# Substitutions in a minibinder against a GNAT acetyltransferase

The target is a GNAT superfamily N-acetyltransferase from Alphaproteobacteria.

Target sequence: MPYLIRTPAVEELPALSALCFRSKAVWGYDNDFMEACRRELSFDPLELRSTSIVVAEEHGRIVGVAQVKVIGKEADLLKLFVEPTALRCGVGRALFLWACGRAASVGADELVIEGDPDAAPFYRRMGAEDCGFVPSGSIDGRLLPKLVKDLRGP

Starting binder: AVDEDDLEKLLEEYDEAFIKLFNKLVQMFDEDEDDEEDDEAAFAAGGGGGDDFDEEETDELLNWLLYKIQESEEMRELAEWLMKAREKAA

Backbone model:
């Protein structure tokens, strides 16, 4: 396996925010759109204690980041971003599996994804099912697909 | 009553233990695929690429991971301590 999952240091958070920005920018959004999303693509240091955040590291370089928050029986996948140059290395799958496993291990029944429409095909291939739409927190009038991954075994 | 700092320390300890187990299990899964080259030769030629997964394979891997995590005595012990701490905090 070419990468390792680990927790980030607080000093790494600005670089992770930049990674999220680069990853989302792959889809060709204009500058005004990307600036409107900057807050959702950033990490607050307090989130290291209130959510679970991991990075994927390959040869000493961070190539992906995921963030999950569990409240009771429900987990929210808050971030999952992969460095554009690493998209063919299975990093996104590994981070998604980590998020599912971590959430289930503490009692969550579902992982909820309110994701970028361009990323929805990835989540569908990971076995998440479409479950309607929700308003974007960053762009007035925009709807995001809501997908749900069932964490209960058969 | 369990204070907020004690609960946070248990959660951090749980997260660290989970990450170590997760990394180990994923490495074991990769090693098994290498050892079973003949059984997966045709699919391995296509499956060696980047995001080479499908829904059924991913579900099987997730179920296997959850099963192995539940088998872990360390994770069960940490989960019991975490549940007891959350009961006192509630």
């Amino acid at each position: 396996m070419p990468y390792l999952i680990r927790t980030p240091a607080v000093e790494e958070l600005p670089a992770l925010s930049a990674l999220c920005f680069r990853s989302k920018a792959v889809w060709g959004y204009d500058n005004d759109f990307m600036e409107a999303c900057r807050r959702e693509l950033s990490f607050d240091p307090l989130e290291l204690r209130s959510t679970s955040i991991v990075v994927a590291e390959e040869h000493g370089r961070i190539v992906g980041v995921a963030q999950v928050k569990v409240i009771g029986k429900e987990a929210d996948l808050l971030k999952l971003f992969v460095e554009p140059t690493a998209l063919r290395c299975g990093v996104g799958r590994a981070l998604f599996l980590w998020a599912c496993g971590r959430a289930a291990s503490v009692g969550a029944d579902e992982l909820v994804i309110e994701g970028d429409p361009d990323a929805a095909p990835f989540y569908r291939r990971m076995g998440a099912e479409d479950c309607g739409f929700v308003p974007s927190g960053s762009i007035d009038g925009r709807l995001l697909p809501k997908l749900v991954k069932d964490l209960r075994g058969p | 009553a369990v204070d907020e700092d004690d609960l946070e320390k248990l959660l951090e300890e749980y997260d660290e233990a989970f990450i170590k187990l997760f990394n180990k299990l994923v490495q074991m899964f990769d090693e098994d695929e290498d050892d079973e080259e003949d059984d997966e030769a045709a699919f391995a030629a296509g499956g060696g690429g980047g995001d080479d997964f499908d829904e059924e394979e991913t579900d099987e891997l997730l179920n296997w991971l959850l099963y192995k995590i539940q088998e872990s005595e360390e994770m069960r012990e940490l989960a019991e301590w975490l549940m007891k701490a959350r009961e006192k905090a509630a």

All structures and outcomes here come from a structure prediction model, and real binding may differ.

## Candidate 1

Changing tyrosine 14 to histidine in binder helix 1, with glutamate 57 to glutamine and leucine 61 to phenylalanine in helix 2, leaves predicted binding about the same. His14 keeps the tyrosine's hydrogen bond to the target's Ser105 backbone and trades another, to the serine side chain, for one to Arg102. Gln57 still grazes target Arg93, and Phe61 meets target Leu97 as the leucine did. The starting design remains the incumbent.

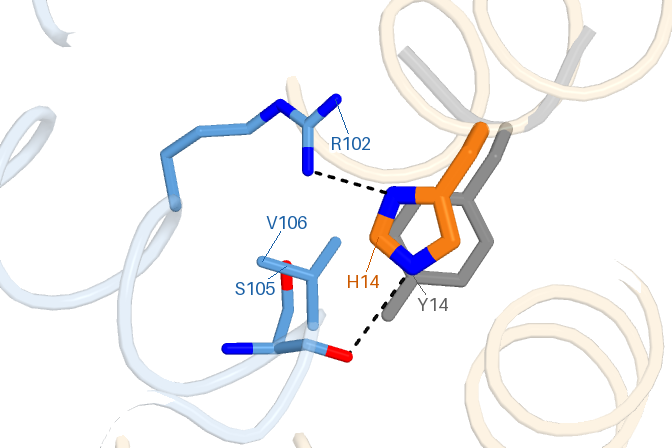
Tyrosine 14 to histidine, with the old side chain gray, the new one orange, and target residues Arg102, Ser105 and Val106 blue. These views use one predicted model apiece and draw its polar contacts as dashes; a bond that most other predictions lack is treated as absent in the text.

## Candidate 2

Glutamate 12 to lysine and phenylalanine 18 to leucine, both in helix 1, give a poorer predicted binder. Neither residue at 12 holds a contact. The Phe18 ring, however, covers Trp98, Gly101, Arg102 and Ser105 on a target helix, while leucine reaches only Arg102. Glycine leaves room for a broad, flat side chain, so that lost coverage is the likely cost.

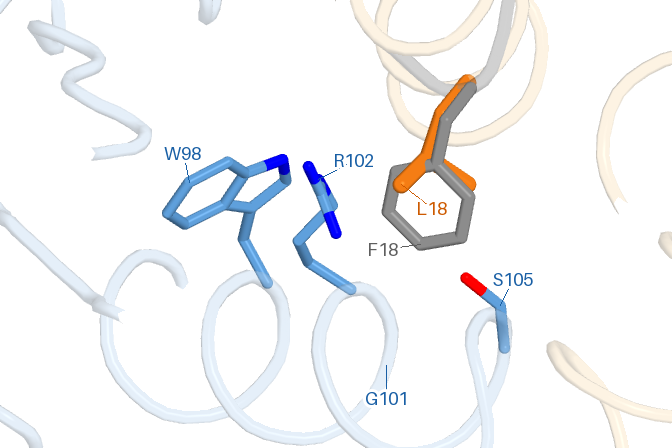
Phenylalanine 18 to leucine, beside target Trp98, Gly101, Arg102 and Ser105.

## Candidate 3

With aspartate 15 to leucine and aspartate 30 to asparagine in helix 1, the design is predicted to bind far worse. The model cannot place it reliably, so only the old contacts are informative. Asp15 hydrogen-bonds to target Ser52 and forms a salt bridge with Arg102, neither of which a leucine side chain can do. Asp30 merely rests against target Met1. I suspect position 15, though the two are not separated.

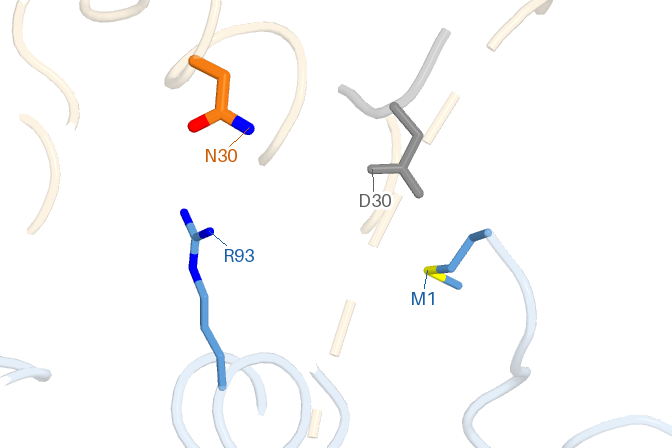
Aspartate 30 to asparagine, with the variant laid onto the earlier design's pose near target Met1 and Arg93.

## Candidate 4

Valine 26 to methionine, alone in helix 1, is computed to be favorable. Both side chains lie against target Met1. The binder resettles, its Asp30 gaining a hydrogen bond to the Met1 backbone and its Asp51 losing one to target Arg125. A longer, flexible hydrophobe may fit here more comfortably, but the contacts do not establish why. This becomes the incumbent.

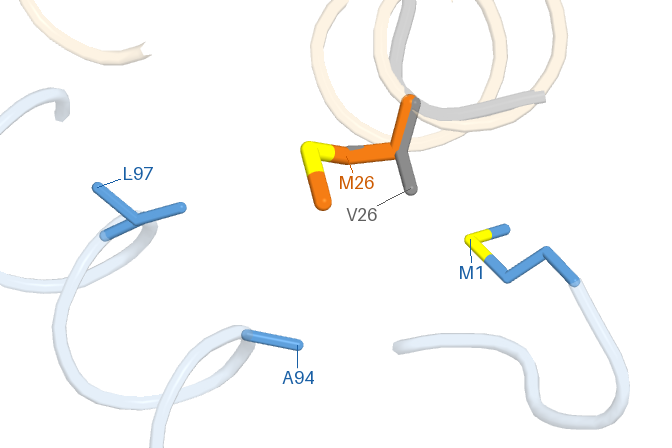
Valine 26 to methionine, near target Met1, Ala94 and Leu97.

## Candidate 5

Aspartate 5 to glutamate and leucine 11 to lysine in helix 1, together with isoleucine 69 to valine in helix 2, make a better predicted binder. Position 5 stays clear of the target. Where Leu11 only brushed target Arg49, lysine lies along Arg49 and Thr51 and hydrogen-bonds to the backbone of Leu48 and Thr51, a good use for an amine on a long stem.

Position 69 moves from target Gly101 to Ser105, and in the adjusted pose binder Glu57 pairs with target Arg93. Lys11 is a plausible contributor, but the gain belongs to the set, and all three carry forward.

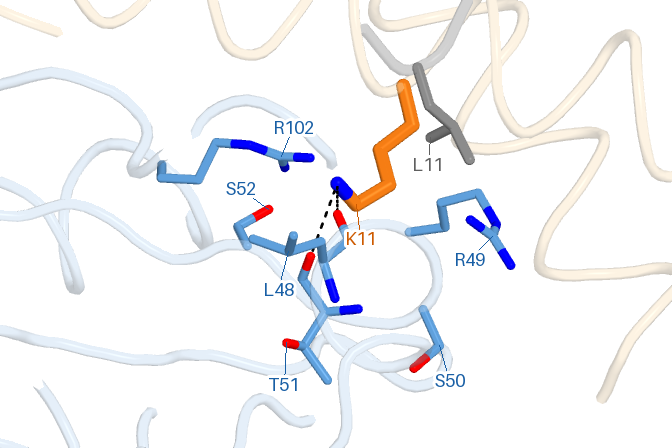
Leucine 11 to lysine, beside target Leu48, Arg49, Thr51 and Ser52.

## Candidate 6

Predicted binding is essentially unchanged by glutamate 40 to serine in the binder's loop and aspartate 51 to serine in helix 2. Position 40 swaps a glancing contact with target Arg88 for one with Gly90, and position 51 gives up its faint touch on Arg125. Neither acid seems to contribute much. The incumbent stays.

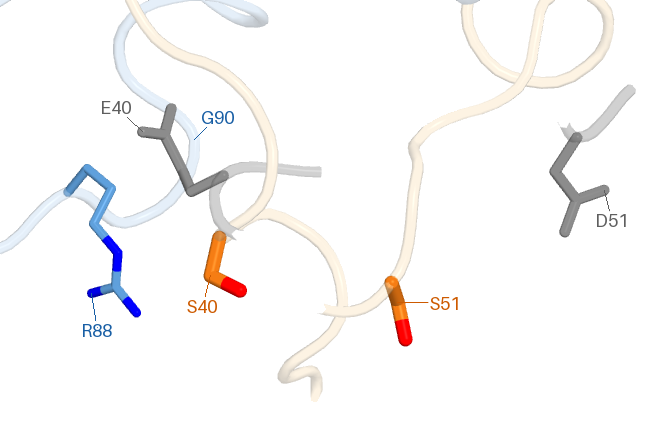
Glutamate 40 to serine and aspartate 51 to serine, with the old binder laid onto the new pose and target Arg88 and Gly90 drawn.

## Candidate 7

Isoleucine 19 to leucine, in helix 1, is computed to be unfavorable. Leucine keeps the contacts with Ile5, Arg6 and Val54 on the target's strands but loses Thr7. The two side chains are isomers, so the penalty probably reflects shape: isoleucine branches closer to the backbone and may fit this surface more snugly.

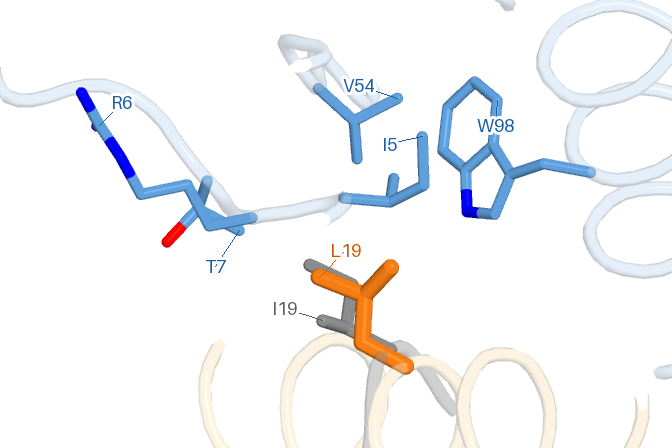
Isoleucine 19 to leucine, among target Ile5, Arg6, Thr7, Val54 and Trp98.

## Candidate 8

The design carrying aspartate 30 to phenylalanine in helix 1 and tryptophan 81 to aspartate in helix 3 is predicted to bind better. Asp30 scarcely reached target Pro2, whereas phenylalanine sits against it, and aromatic rings are good partners for proline. Position 81 has no lasting contact either way, so any effect there is presumably indirect. Both substitutions enter the incumbent. Since Asp30 is evidently replaceable, suspicion for candidate 3 falls further on the loss of Asp15.

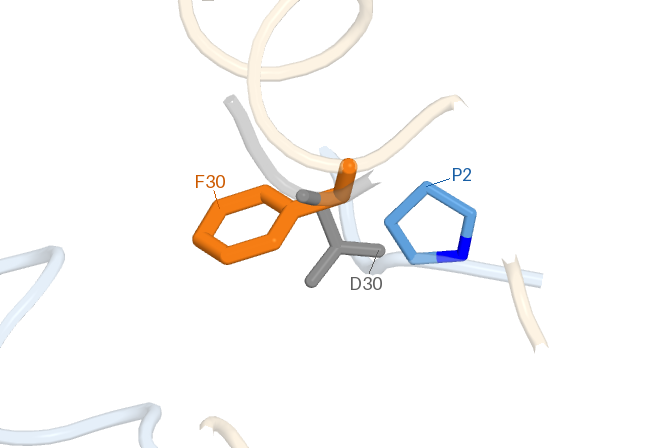
Aspartate 30 to phenylalanine, next to target Pro2.

## Candidate 9

Phenylalanine 29 to glutamine in helix 1 and aspartate 54 to glutamate in helix 2 are computed to be neutral. Position 29 does not engage the target. The longer Glu54 turns a marginal contact with target Arg125 into a salt bridge and also meets Met126, while binder Arg86 loses its hydrogen bond to the target's Val106 backbone. These may offset each other, and neither substitution is kept.

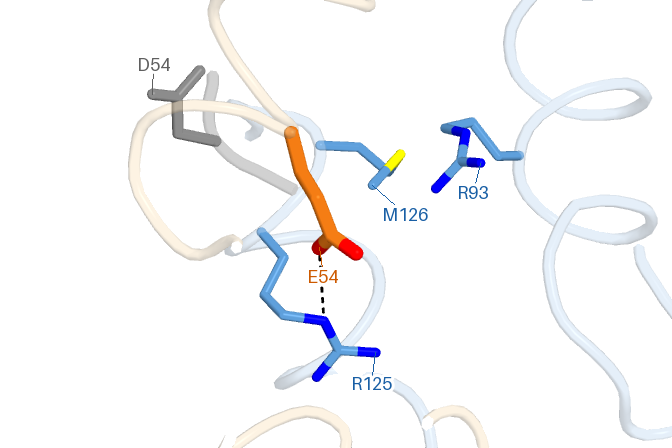
Aspartate 54 to glutamate, near target Arg93, Arg125 and Met126.

## Candidate 10

Leucine 62 to tyrosine and leucine 66 to methionine, both in helix 2, yield a comparable predicted binder. Tyr62 retains target Leu97 and Cys100 and extends to Leu151, hydrogen-bonding to its backbone. Met66 covers target Gly101, Ala104 and Ser105 just as leucine did. The binder shifts, however, and its Phe18 and Phe30 lose target Ser105 and Pro2, respectively. The extra reach brings no net gain, and the incumbent stands.

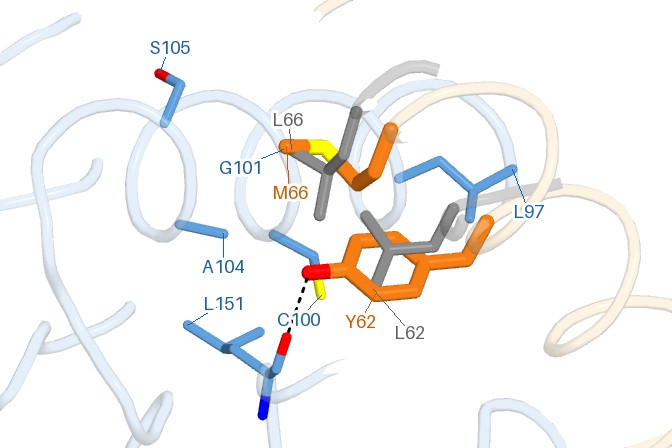
Leucine 62 to tyrosine and leucine 66 to methionine, against target Leu97, Cys100, Gly101, Ala104, Ser105 and Leu151.

## Candidate 11

A poorer predicted binder results from glutamate 16 to threonine in helix 1 and aspartate 59 to tryptophan in helix 2. The shorter Thr16 loses the hydrogen bond to target Thr7. Trp59 spreads over the target's tail from Leu151 to Pro154 but gives up the salt bridge to Lys149. Contact with a possibly mobile terminus seems a poor exchange for these polar links, though either substitution could be responsible.

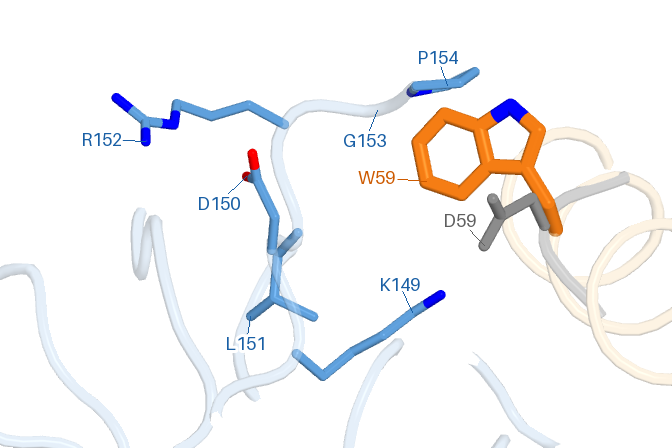
Aspartate 59 to tryptophan, beside target residues Lys149 through Pro154.

## Candidate 12

Glutamate 12 to aspartate in helix 1, with glutamate 57 to threonine in helix 2, makes no clear difference to predicted binding. Both positions are peripheral. Asp12 skims target Leu48 and Arg49, where glutamate skimmed only Arg49, and Thr57 drops what had become a weak contact with target Arg93. The incumbent is retained.

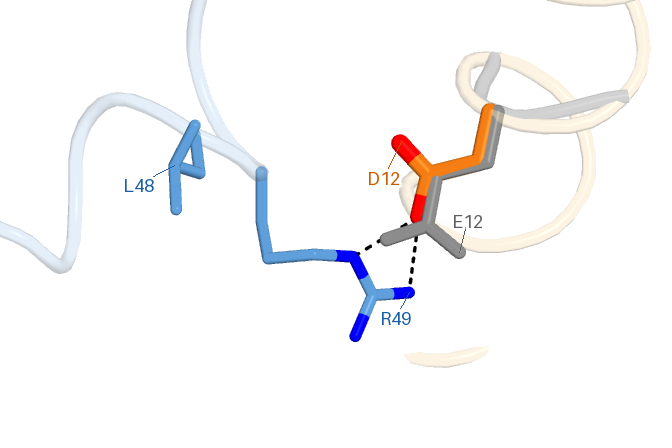
Glutamate 12 to aspartate, near target Leu48 and Arg49.

## Candidate 13

Combining glutamate 33 to glutamine and alanine 44 to glycine in the loop with leucine 62 to phenylalanine in helix 2, the candidate is predicted to bind about as well as the incumbent. Position 33 stays out of contact, and Gly44 just reaches target Arg125. Phe62 keeps target Cys100 but exchanges Leu97 for Leu151, while binder Leu66 lifts off target Gly101 and Ser105. A ring again appears to be tolerated at 62, at the price of some rearrangement. Nothing carries forward.

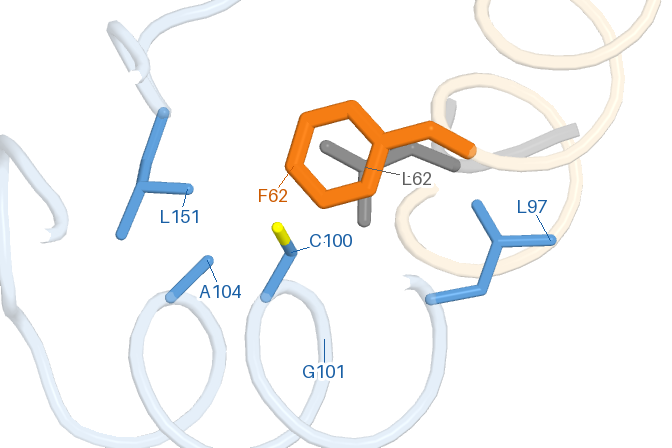
Leucine 62 to phenylalanine, among target Leu97, Cys100, Gly101, Ala104 and Leu151.

## Candidate 14

Isoleucine 19 to leucine, tried in helix 1 of the present incumbent, is again predicted to bind worse. This time both residues touch the same target partners, Ile5, Arg6 and Val54, so direct contact with Thr7 cannot explain both results. Binder Glu16 and Arg86 lose their hydrogen bonds to the target, although Tyr14 gains one. I infer that isoleucine's shape helps seat the helix.

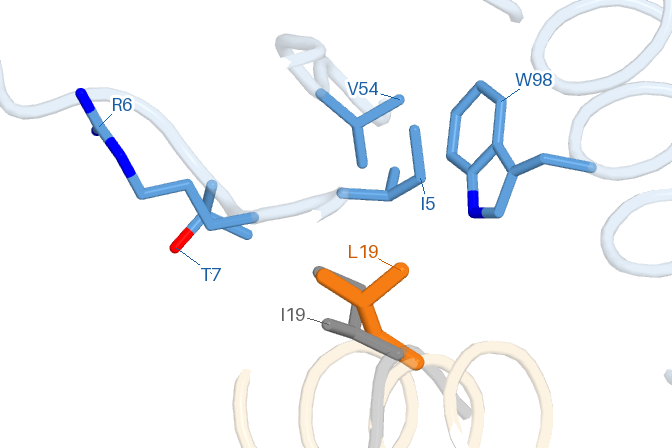
Isoleucine 19 to leucine, shown with target Ile5, Arg6, Thr7, Val54 and Trp98.

## Candidate 15

Glycine 49 to proline in the loop and threonine 58 to methionine in helix 2 are together computed to be favorable. Thr58 only skirted target Arg93, Leu97 and Met126. Methionine settles against Arg93, Phe96 and Leu97, and binder Leu65 now meets Leu97 too. A long nonpolar chain suits this largely hydrophobic patch. Pro49 makes no contact but could stiffen the approach to helix 2, so the credit may be shared. This is the new incumbent.

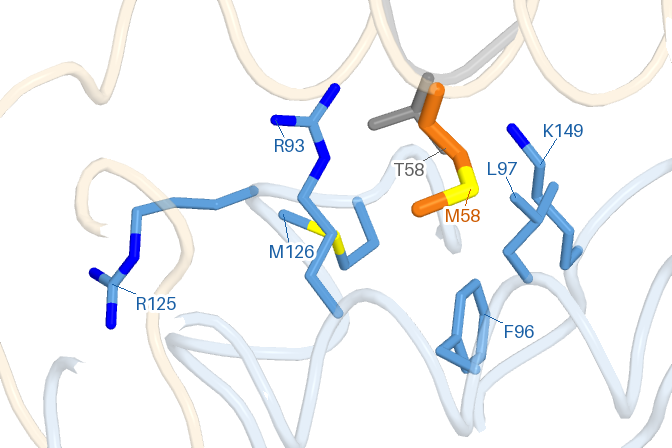
Threonine 58 to methionine, near target Arg93, Phe96, Leu97 and Met126.

## Candidate 16

On its own, leucine 62 to alanine in helix 2 produces a poorer predicted binder. Leucine fills the space against target Leu97 and Cys100, while alanine hardly reaches Leu97. Binder Asp54, Glu57 and Leu65 lose contacts as well. Given that tyrosine and phenylalanine were tolerated, this position appears to need hydrophobic bulk.

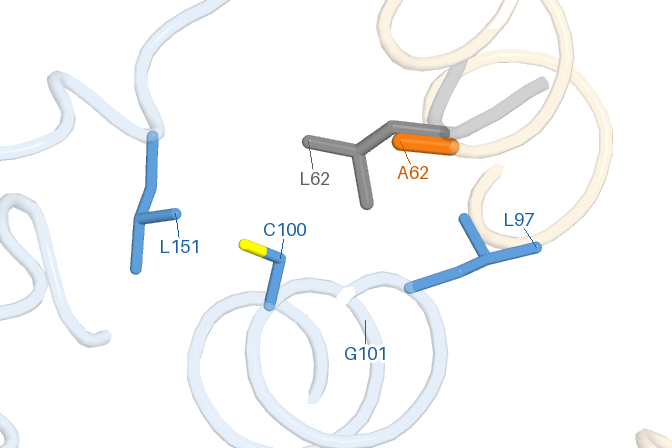
Leucine 62 to alanine, facing target Leu97, Cys100, Gly101 and Leu151.

## Candidate 17

Phenylalanine 43 to leucine in the loop, paired with aspartate 59 to alanine in helix 2, is computed to be unfavorable. Position 43 goes from no stable contact to a slight one with target Arg93. Ala59 cannot form the salt bridge to target Lys149, and binder Asp51, Asp54 and Glu57 lose packing against target Arg125 or Arg93. Both candidates lacking Asp59 fare worse, which suggests that the ion pair matters, although each carries a second substitution.

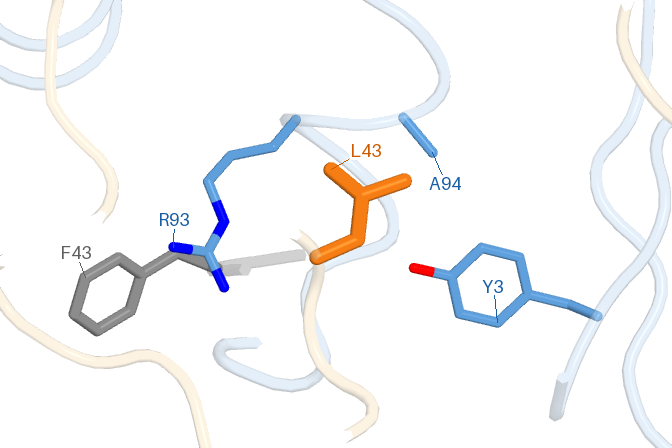
Phenylalanine 43 to leucine, with the old binder laid onto the new pose near target Tyr3, Arg93 and Ala94.

## The final design

The best design is candidate 15, a far better predicted binder than the start, with a confidently modelled interface. It accumulates Glu5, Lys11, Met26, Phe30, Pro49, Met58, Val69 and Asp81.

Final binder: AVDEEDLEKLKEEYDEAFIKLFNKLMQMFFEDEDDEEDDEAAFAAGGGPGDDFDEEEMDELLNWLLYKVQESEEMRELAEDLMKAREKAA

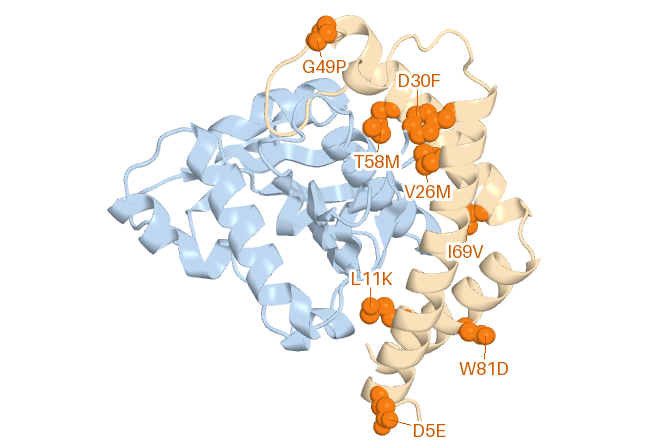
The final complex, with the target pale blue, the binder pale orange, and side chains that differ from the start as orange spheres.

## What this target wants from a binder

The predictions favor nonpolar coverage of the target helix running from Arg93 to Val106. Binder helix 1 supplies aromatic rings at 14, 18 and 22 and a methionine at 26, which ends up against target Leu97. Helix 2 supplies a long hydrophobe at 58, at least leucine's bulk at 62, and leucines at 61, 65 and 66. Against the target's strands, binder position 19 prefers isoleucine.

Around this core, the favored designs keep well-placed polar groups. Binder Asp15 pairs with target Ser52 and Arg102, Asp59 with Lys149, and Glu8 with Arg49. Binder Lys11, Glu16 and Asn23 hydrogen-bond to target Thr51, Thr7 and Ile5, respectively. Most of these assignments rest on contacts or grouped substitutions, so they are less secure than the preferences at 19, 26 and 62.

The predictions argue against shrinking binder positions 18 or 62, putting leucine at 19, or replacing the aspartates at 15 and 59 with nonpolar residues. Aromatic rings at 62 and changes to the peripheral acids at 40, 51, 54 and 57 show no computed advantage in the combinations tried.